# Side-chain swaps in a nanobody against a BadM/Rrf2 family regulator

The target is a bacterial transcriptional regulator of the BadM/Rrf2 family.

Target sequence: MRLGNTTKYAFESLAYLIRSHARDEWAQIADIAAASGIPRKYLEQVLLDLKTGGILESKKGQGGGYRLSRSPDEISIGQVLGAIQGELLPLPEWLEDEGAAFSTDSGLGDVVRQARDTVKRLFEQTSIEVLVCRPNSWV

Starting nanobody, numbered sequentially rather than by an antibody scheme: QWQLVESGGGLVQAGGSLRLSCTASGFTISKFMFGWYRQTAGNEREWVAFIGSRGTALYADSVKGRFTISRDNAKNTVYLQMNSLKPEDTAVYYCAAKSVSREGPSWGQGTPVTVSS

The predicted pose of the binder on its target:
């Protein structure tokens, strides 16, 4: 699993959009770019990918922009990663090849699948709320 | 009015276990994140554990592997299972609830825990 700059930009954009959601505001690309420092050309594609993935909605014209399609607690980190990267942890082809000498007769495939499923569950159980809430700053 | 009430504290010998409860009234916990914190006299509150609205748990290094945070939305309650207790775990334990739409966290009144050697 590799979380590159596009994923970083997605999370930074979402941190801004969570805050604008709390204010019931649409966020313009210019405002997101200014707050996050993301190069605008990358930001535009990131926001489109998040919209295509159903995480954001957009409105054209004055007073428009982007906003979350639903409450932050209803959007998981796993859904964001799916929208940006697709399948996060594809199994190696040789583990999925039933013709491989060890794929059906060894425990390695089971261990690798369990690891992938564990990571996928963690991301699905984690909402984007964590992007803006740090427990040790509550005091 | 929104309230959090911690319970389950007490006196326990080192190596023992306690389960703390944090029960909410006046709101339903399903959309809230929760944290457990602890405080000793003369010190600021220290973060102990966190549970997200969808169930992901995080822990301070000092309690990893010994403490487990959980939630039961049907009972409107968050728990802290504390195992392998040490004298340094002695503190007043507080729970706090927060959501992204709420300006500040809601705090409970605390429950004291004493771990004797």
């Amino acid at each position: 699993m590799r979380l590159g700059n596009t994923t970083k930009y997605a999370f930074e954009s979402l941190a801004y959009l969570i805050r604008s959601h709390a204010r019931d505001e649409w966020a313009q690309i210019a405002d997101i770019a200014a707050a996050s420092g993301i190069p605008r050309k990358y930001l535009e594609q990131v926001l489109l990918d998040l919209k295509t993935g159903g995480i954001l909605e957009s409105k054209k014209g004055q007073g428009g922009g982007y906003r979350l399609s639903r409450s932050p607690d209803e959007i998981s980190i796993g859904q964001v990663l799916g929208a940006i990267q697709g399948e996060l942890l594809p199994l190696p082809e040789w583990l999925e090849d039933e013709g491989a000498a060890f794929s059906t007769d060894s425990g390695l495939g089971d261990v690798v699948r369990q690891a992938r499923d564990t990571v996928k569950r963690l991301f699905e159980q984690t909402s984007i709320e964590v992007l803006v809430c740090r427990p040790n700053s509550w005091v | 009015q929104w309230q959090l009430v911690e319970s389950g504290g007490g006196l326990v010998q080192a190596g023992g276990s306690l389960r703390l409860s944090c029960t909410a009234s006046g709101f339903t916990i399903s959309k809230f994140m929760f944290g457990w914190y602890r405080q000793t006299a003369g010190n600021e509150r220290e973060w102990v554990a966190f549970i997200g609205s969808r169930g992901t748990a995080l822990y301070a290094d000092s309690v990893k592997g010994r403490f487990t945070i959980s939630r039961d939305n049907a009972k409107n309650t968050v728990y802290l299972q504390m195992n392998s207790l040490k004298p340094e775990d002695t503190a007043v334990y507080y729970c706090a609830a927060k959501s992204v739409s709420r300006e500040g966290p809601s705090w409970g009144q605390g429950t004291p825990v004493t771990v004797s050697s």

All structures and changes in binding described here come from computation, and none has been measured.

## 1. G35A and T56N

With G35A and T56N, the binder is expected to bind more tightly. In CDR1, the new methyl group of A35 rests against target W138, which glycine only grazed. In CDR2, N56 hydrogen bonds to target Q125 and T126, as threonine did. Better packing around the tryptophan may help, but neither swap is tested alone. Both are kept, forming the new baseline.

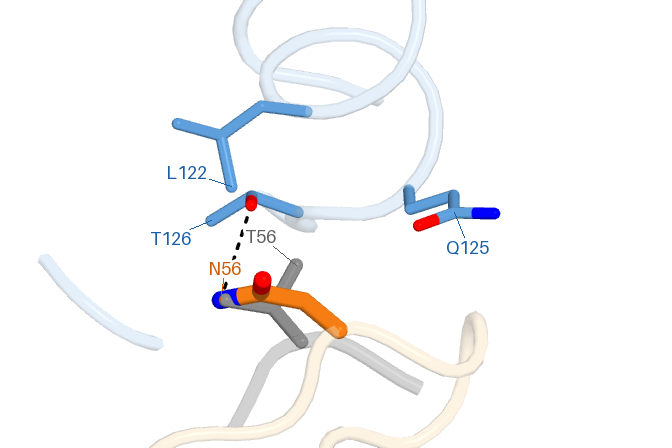
T56N beside target L122, Q125 and T126, with the old side chain gray, the new one orange and target residues blue. These views use one predicted model apiece and draw its polar contacts as dashes; the text follows the consensus of the predictions, so the two can differ.

## 2. A35G and R54K

The A35G and R54K variant seems, in the model, to bind far less strongly than the baseline. No reliable complex emerges. In the baseline, binder A35 touches target W138, while binder R54 lies against target S76, Q125 and S127 and hydrogen bonds to the E124 backbone. Losing either the methyl or the guanidinium group could be responsible.

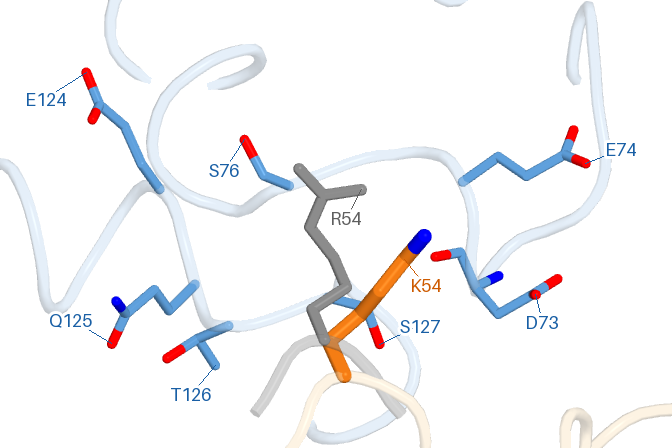
R54K near target S76, E124, Q125 and S127.

## 3. M33I

The swap evaluated is M33I, and the result is a much looser predicted binder. Binder M33 reaches target E129, C133 and W138, whereas the isoleucine variant cannot be placed with confidence. In this baseline, a shorter, branched side chain may leave too much of that patch uncovered.

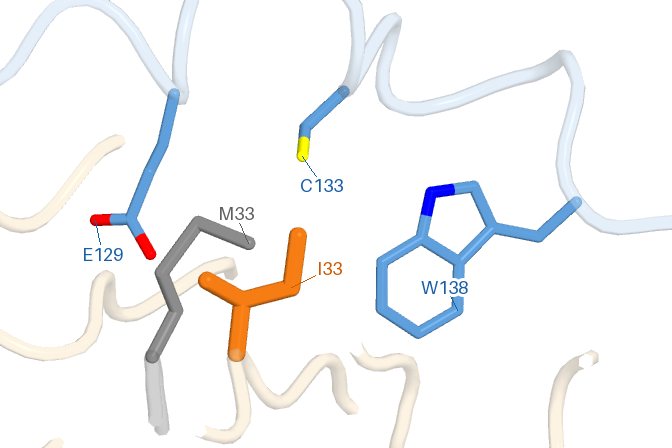
M33I beside target E129, C133 and W138.

## 4. A35G and V100I

Together, A35G and V100I greatly weaken predicted binding. In the baseline, V100 of CDR3 sits among target I18, P72, E129 and V132. Isoleucine might crowd that site, and glycine removes the methyl facing target W138. The variant's position is too uncertain to distinguish these explanations.

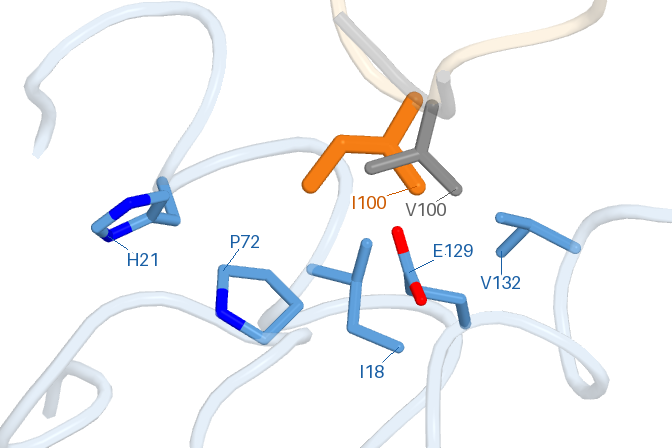
V100I among target I18, P72, E129 and V132.

## 5. F50L

Introduced into this binder, F50L is a large setback for predicted binding. The ring of F50, in CDR2, lies against target P135 and W138, and the leucine variant has no dependable binding mode. Proline and tryptophan both pair well with flat aromatic faces, so hydrophobicity alone may be insufficient here.

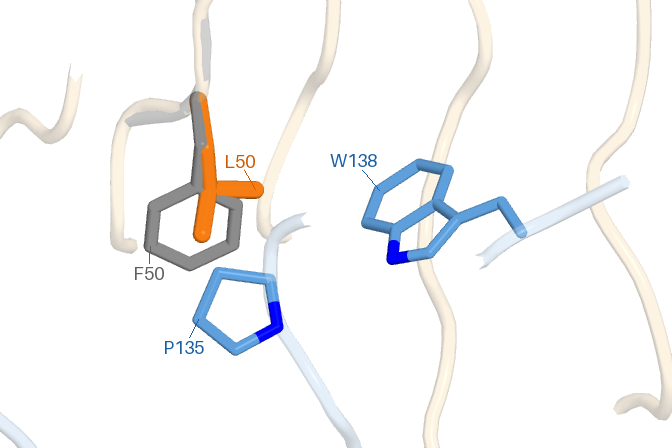
F50L near target P135 and W138, with the variant laid onto the earlier pose.

## 6. S53R and R54E

With S53R and R54E, the binder is expected to bind much less tightly. Its placement is unresolved. These CDR2 swaps remove a serine that hydrogen bonds to target E129 and put a negative charge near target D73, E74 and E124. Charge repulsion and the added bulk at binder position 53 are both plausible causes.

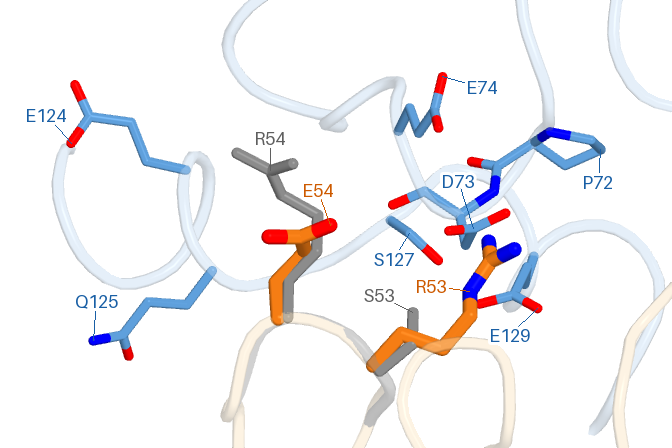
S53R and R54E near target D73, E74, E124 and E129, with the variant laid onto the earlier pose.

## 7. S53H and N56S

The S53H and N56S variant appears, by prediction, to bind far less strongly than the baseline. Both original residues form hydrogen bonds, binder S53 with target E129 and binder N56 with target Q125 and T126. The replacements are polar but differ in reach, which may spoil that geometry, although there is no trustworthy structure to show it.

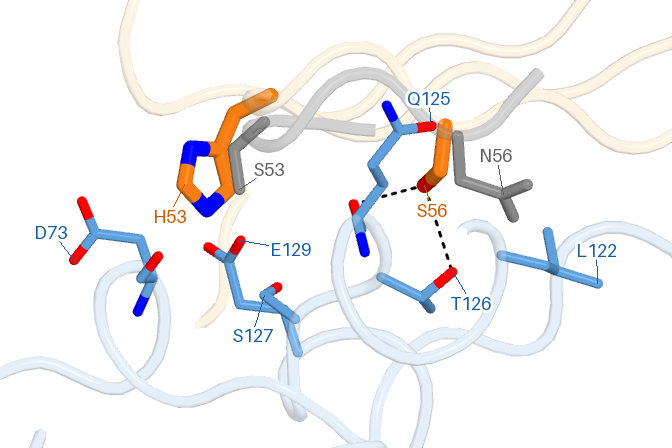
S53H and N56S beside target Q125, T126 and E129.

## 8. P105V

Here P105V is evaluated, giving a looser predicted binder than the baseline. At this CDR3 position, valine touches target W138 just as proline did, but the binder shifts. Binder K31 loses its packing against target D73 and its salt bridge to E74, while other contacts form. The cost may lie in this rearrangement, since the local contact does not explain it.

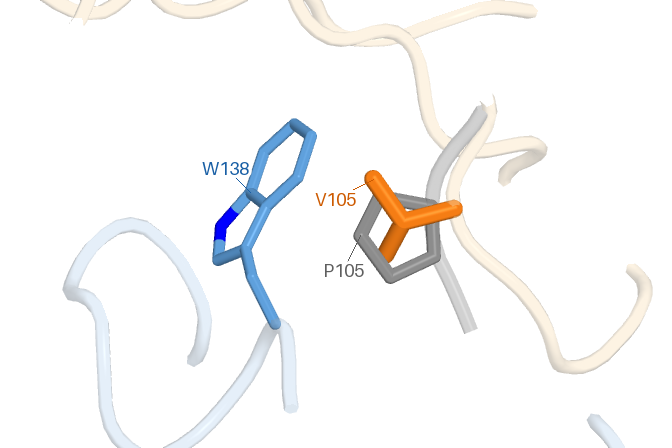
P105V beside target W138, with the old binder laid onto the new pose.

## 9. M33I and G52L

Combined, M33I and G52L strengthen predicted binding. Binder I33 retains target E129 and W138 but gives up C133. In CDR2, L52 packs against target E129 and V130, where glycine made no lasting contact. Because M33I alone fares badly on the same baseline, G52L accounts for the reversal, perhaps by covering surface that isoleucine cannot reach. Both swaps enter the baseline.

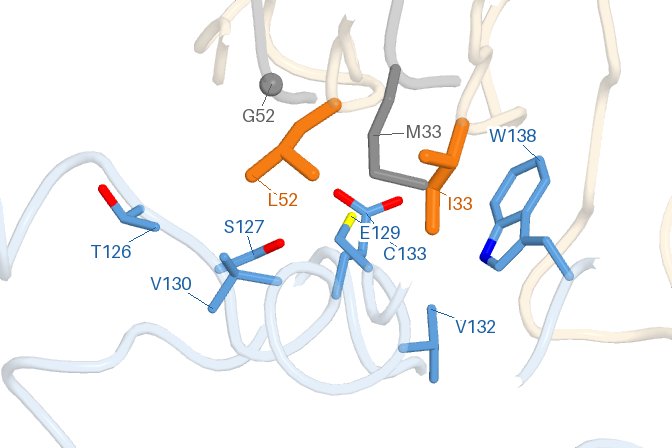
M33I and G52L near target E129, V130, C133 and W138.

## 10. I29F and F34M

Brought into the new baseline, I29F and F34M are a major setback for computed binding. Neither new CDR1 residue holds a contact with the target, and of the old pair only F34 brushed target W138. Elsewhere, binder E103 loses its salt bridge to target R23. The direct contacts explain little, and altered support for CDR1 is one possibility.

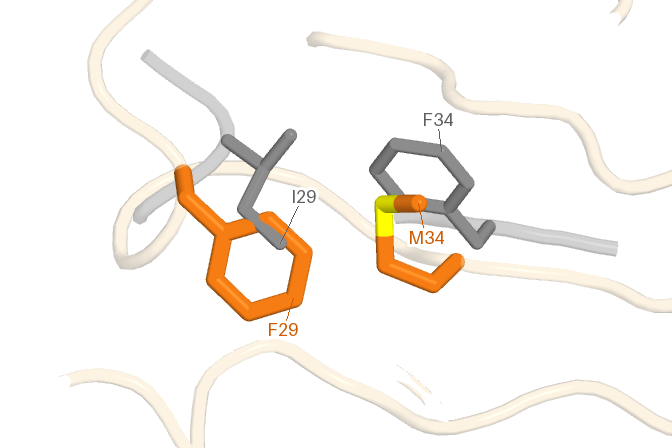
I29F and F34M, with no target residue close enough to draw.

## 11. L52H and N56Q

With L52H and N56Q, much weaker binding is expected. No convincing complex is found. Histidine puts a polar ring where binder L52 met target E129 and V130, and glutamine lengthens a side chain that now only skims target Q125 and T126. Lost nonpolar packing is a reasonable guess, but the swaps cannot be separated.

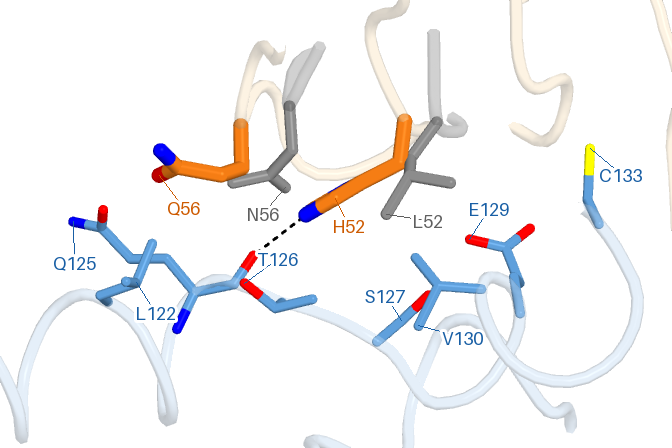
L52H and N56Q near target Q125, T126, E129 and V130.

## 12. I33F and A35G

The modelled I33F and A35G variant seems to bind far less strongly than the baseline. Binder I33 and A35 both contact target W138, and I33 also meets target E129. Enlarging one while shrinking the other may distort the tryptophan's seat, though the variant's own contacts cannot be assigned.

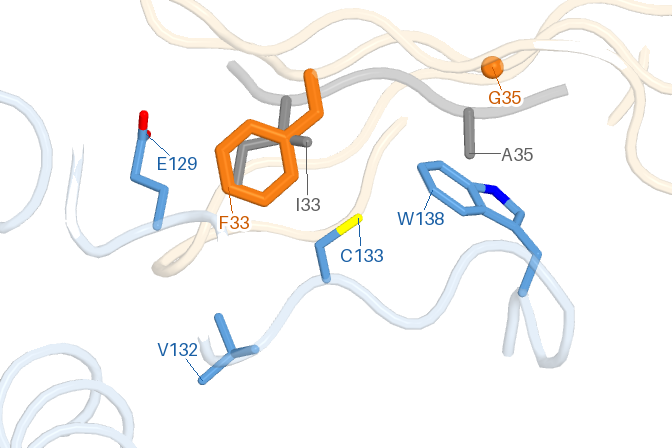
I33F and A35G beside target E129, C133 and W138.

## 13. F50I

The swap under evaluation is F50I, which yields a far looser predicted binder. In this baseline, binder F50 spans target C133, R134, P135 and W138. Isoleucine, like leucine before it, leaves the binding mode uncertain, supporting the inference that this position needs a broad aromatic surface.

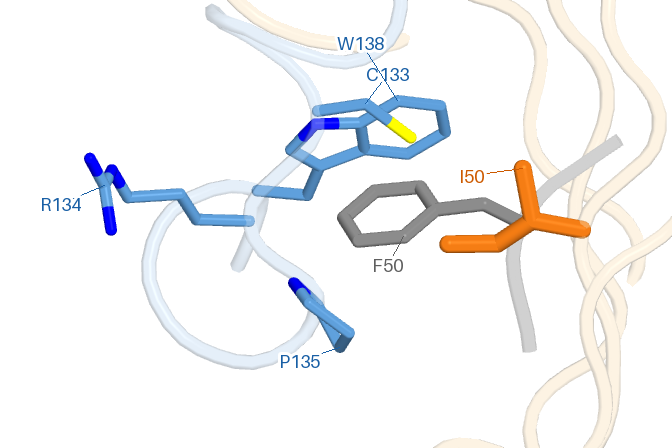
F50I beside target C133, R134, P135 and W138.

## 14. A35K and S53Y

The pair A35K and S53Y sharply weakens modelled binding. The variant cannot be positioned reliably. Lysine brings a long, charged chain to the spot where binder A35 meets target W138, and tyrosine replaces the small hydrogen-bonding partner of target E129. Either could fit poorly.

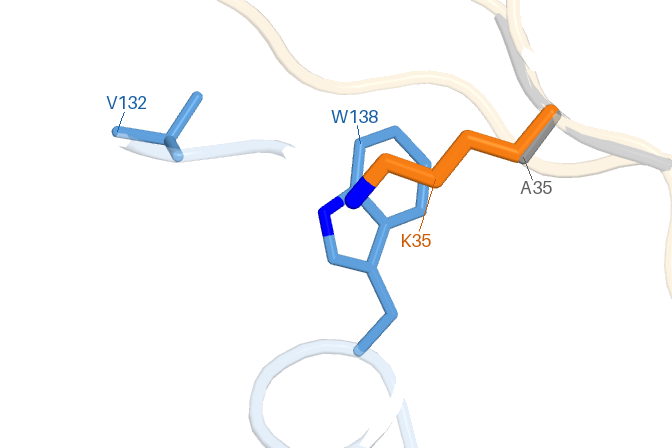
A35K near target V132 and W138, with the variant laid onto the earlier pose.

## 15. S101I and P105I

Introduced together, S101I and P105I are roughly neutral for predicted binding. In CDR3, I101 only grazes target H21, A22 and S71, while I105 preserves the contact with target W138. The extra hydrophobic bulk appears to add little, and proline is not indispensable in this combination. The baseline is unchanged.

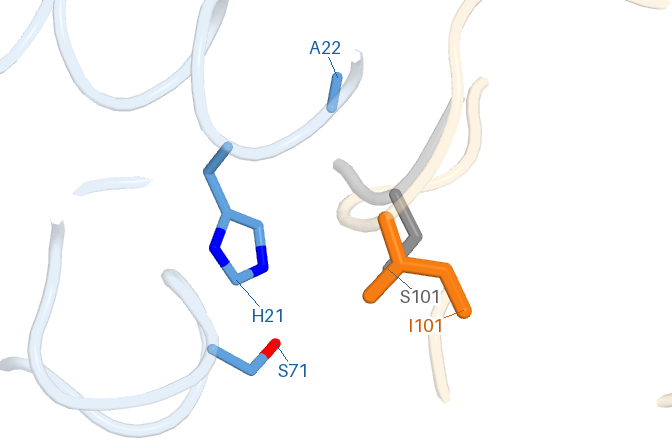
S101I near target H21, A22 and S71.

## 16. S53Y

With S53Y alone, the binder is expected to bind less tightly. Binder Y53 keeps a backbone hydrogen bond to target E129 and leans on D73 and E129, but serine's side-chain hydrogen bond is gone. The salt bridge from binder E103 to target R23 also disappears. A small hydroxyl seems to suit this acidic site better than a ring. The loss is milder than in variant 14, suggesting that A35K adds harm of its own.

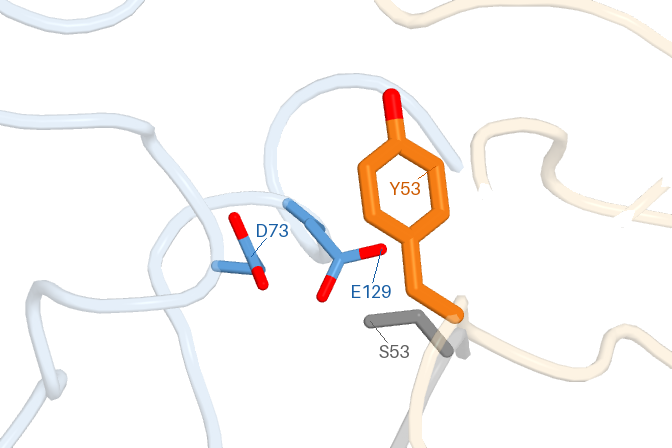
S53Y beside target D73 and E129.

## 17. S101G

The S101G variant appears, in the prediction, to bind more strongly than the baseline. Binder G101 lightly touches target I18, R19 and A22, where serine grazed H21 and A22. Binder R54 gains a salt bridge to target D73, while binder E103 loses its bridge to target R23. Glycine may let CDR3 settle more comfortably, though the contacts offer no clear cause. The swap joins the baseline.

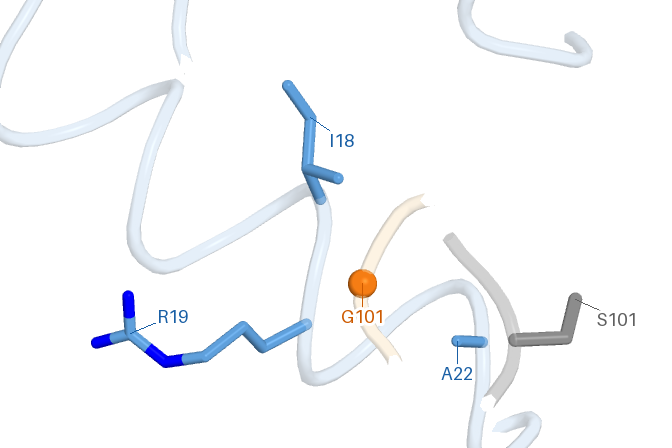
S101G near target I18, R19 and A22, with the old binder laid onto the new pose.

## 18. A35G and G101S

The swaps evaluated are A35G and G101S, and the result is a looser predicted binder. Binder G35 scarcely reaches target W138, and binder S101 returns to glancing contact with target H21 and A22. Undoing S101G could itself explain the decline, so the share due to the missing methyl is unknown. Neither swap is kept.

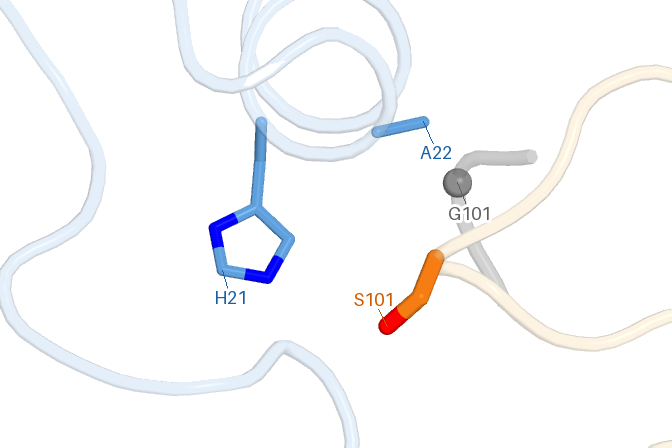
G101S near target H21 and A22, with the old binder laid onto the new pose.

## The best design and what the target favors

The best design is variant 17, which carries M33I, G35A, G52L, T56N and S101G. It is predicted to bind far better than the starting nanobody, with moderate confidence in its modelled interface.

Final sequence: QWQLVESGGGLVQAGGSLRLSCTASGFTISKFIFAWYRQTAGNEREWVAFILSRGNALYADSVKGRFTISRDNAKNTVYLQMNSLKPEDTAVYYCAAKSVGREGPSWGQGTPVTVSS

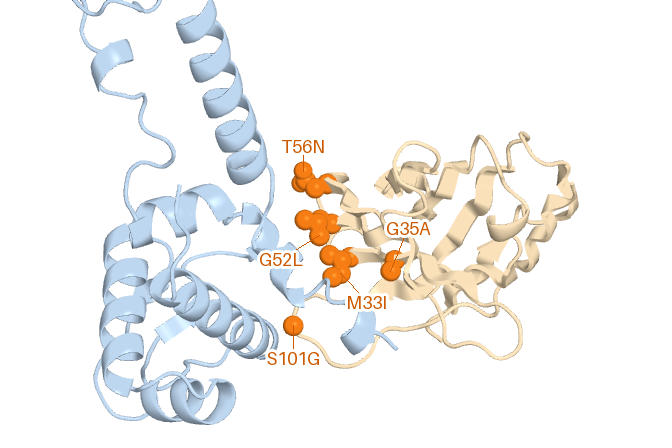
The whole final complex, with the target pale blue, the binder pale orange and side chains that differ from the start as orange spheres.

The predictions favor a close-fitting, largely nonpolar surface around target P135, W138 and V139. The clearest preference is for aromatic F50 in the binder, with small A35 also lining the tryptophan's site. Binder Y37, W47, A96, K98 and W107 contribute to this surface but are never varied. Around target E129 and V130, the predictions favor nonpolar L52 and small, hydrogen-bonding S53 in the binder, and I33 succeeds only alongside L52.

At the edges, binder K31 and R54 supply positive charge to target D73, binder N56 hydrogen bonds to the backbone of target Q125, and binder V100 rests on target P72 and E129. Glycine is preferred to serine at binder position 101.

The predictions argue against leucine or isoleucine at binder position 50 and bulky residues at 53. Less directly, through paired swaps, they also discourage glycine or lysine at 35, histidine at 52, negative charge at 54, and changing I29 and F34 together.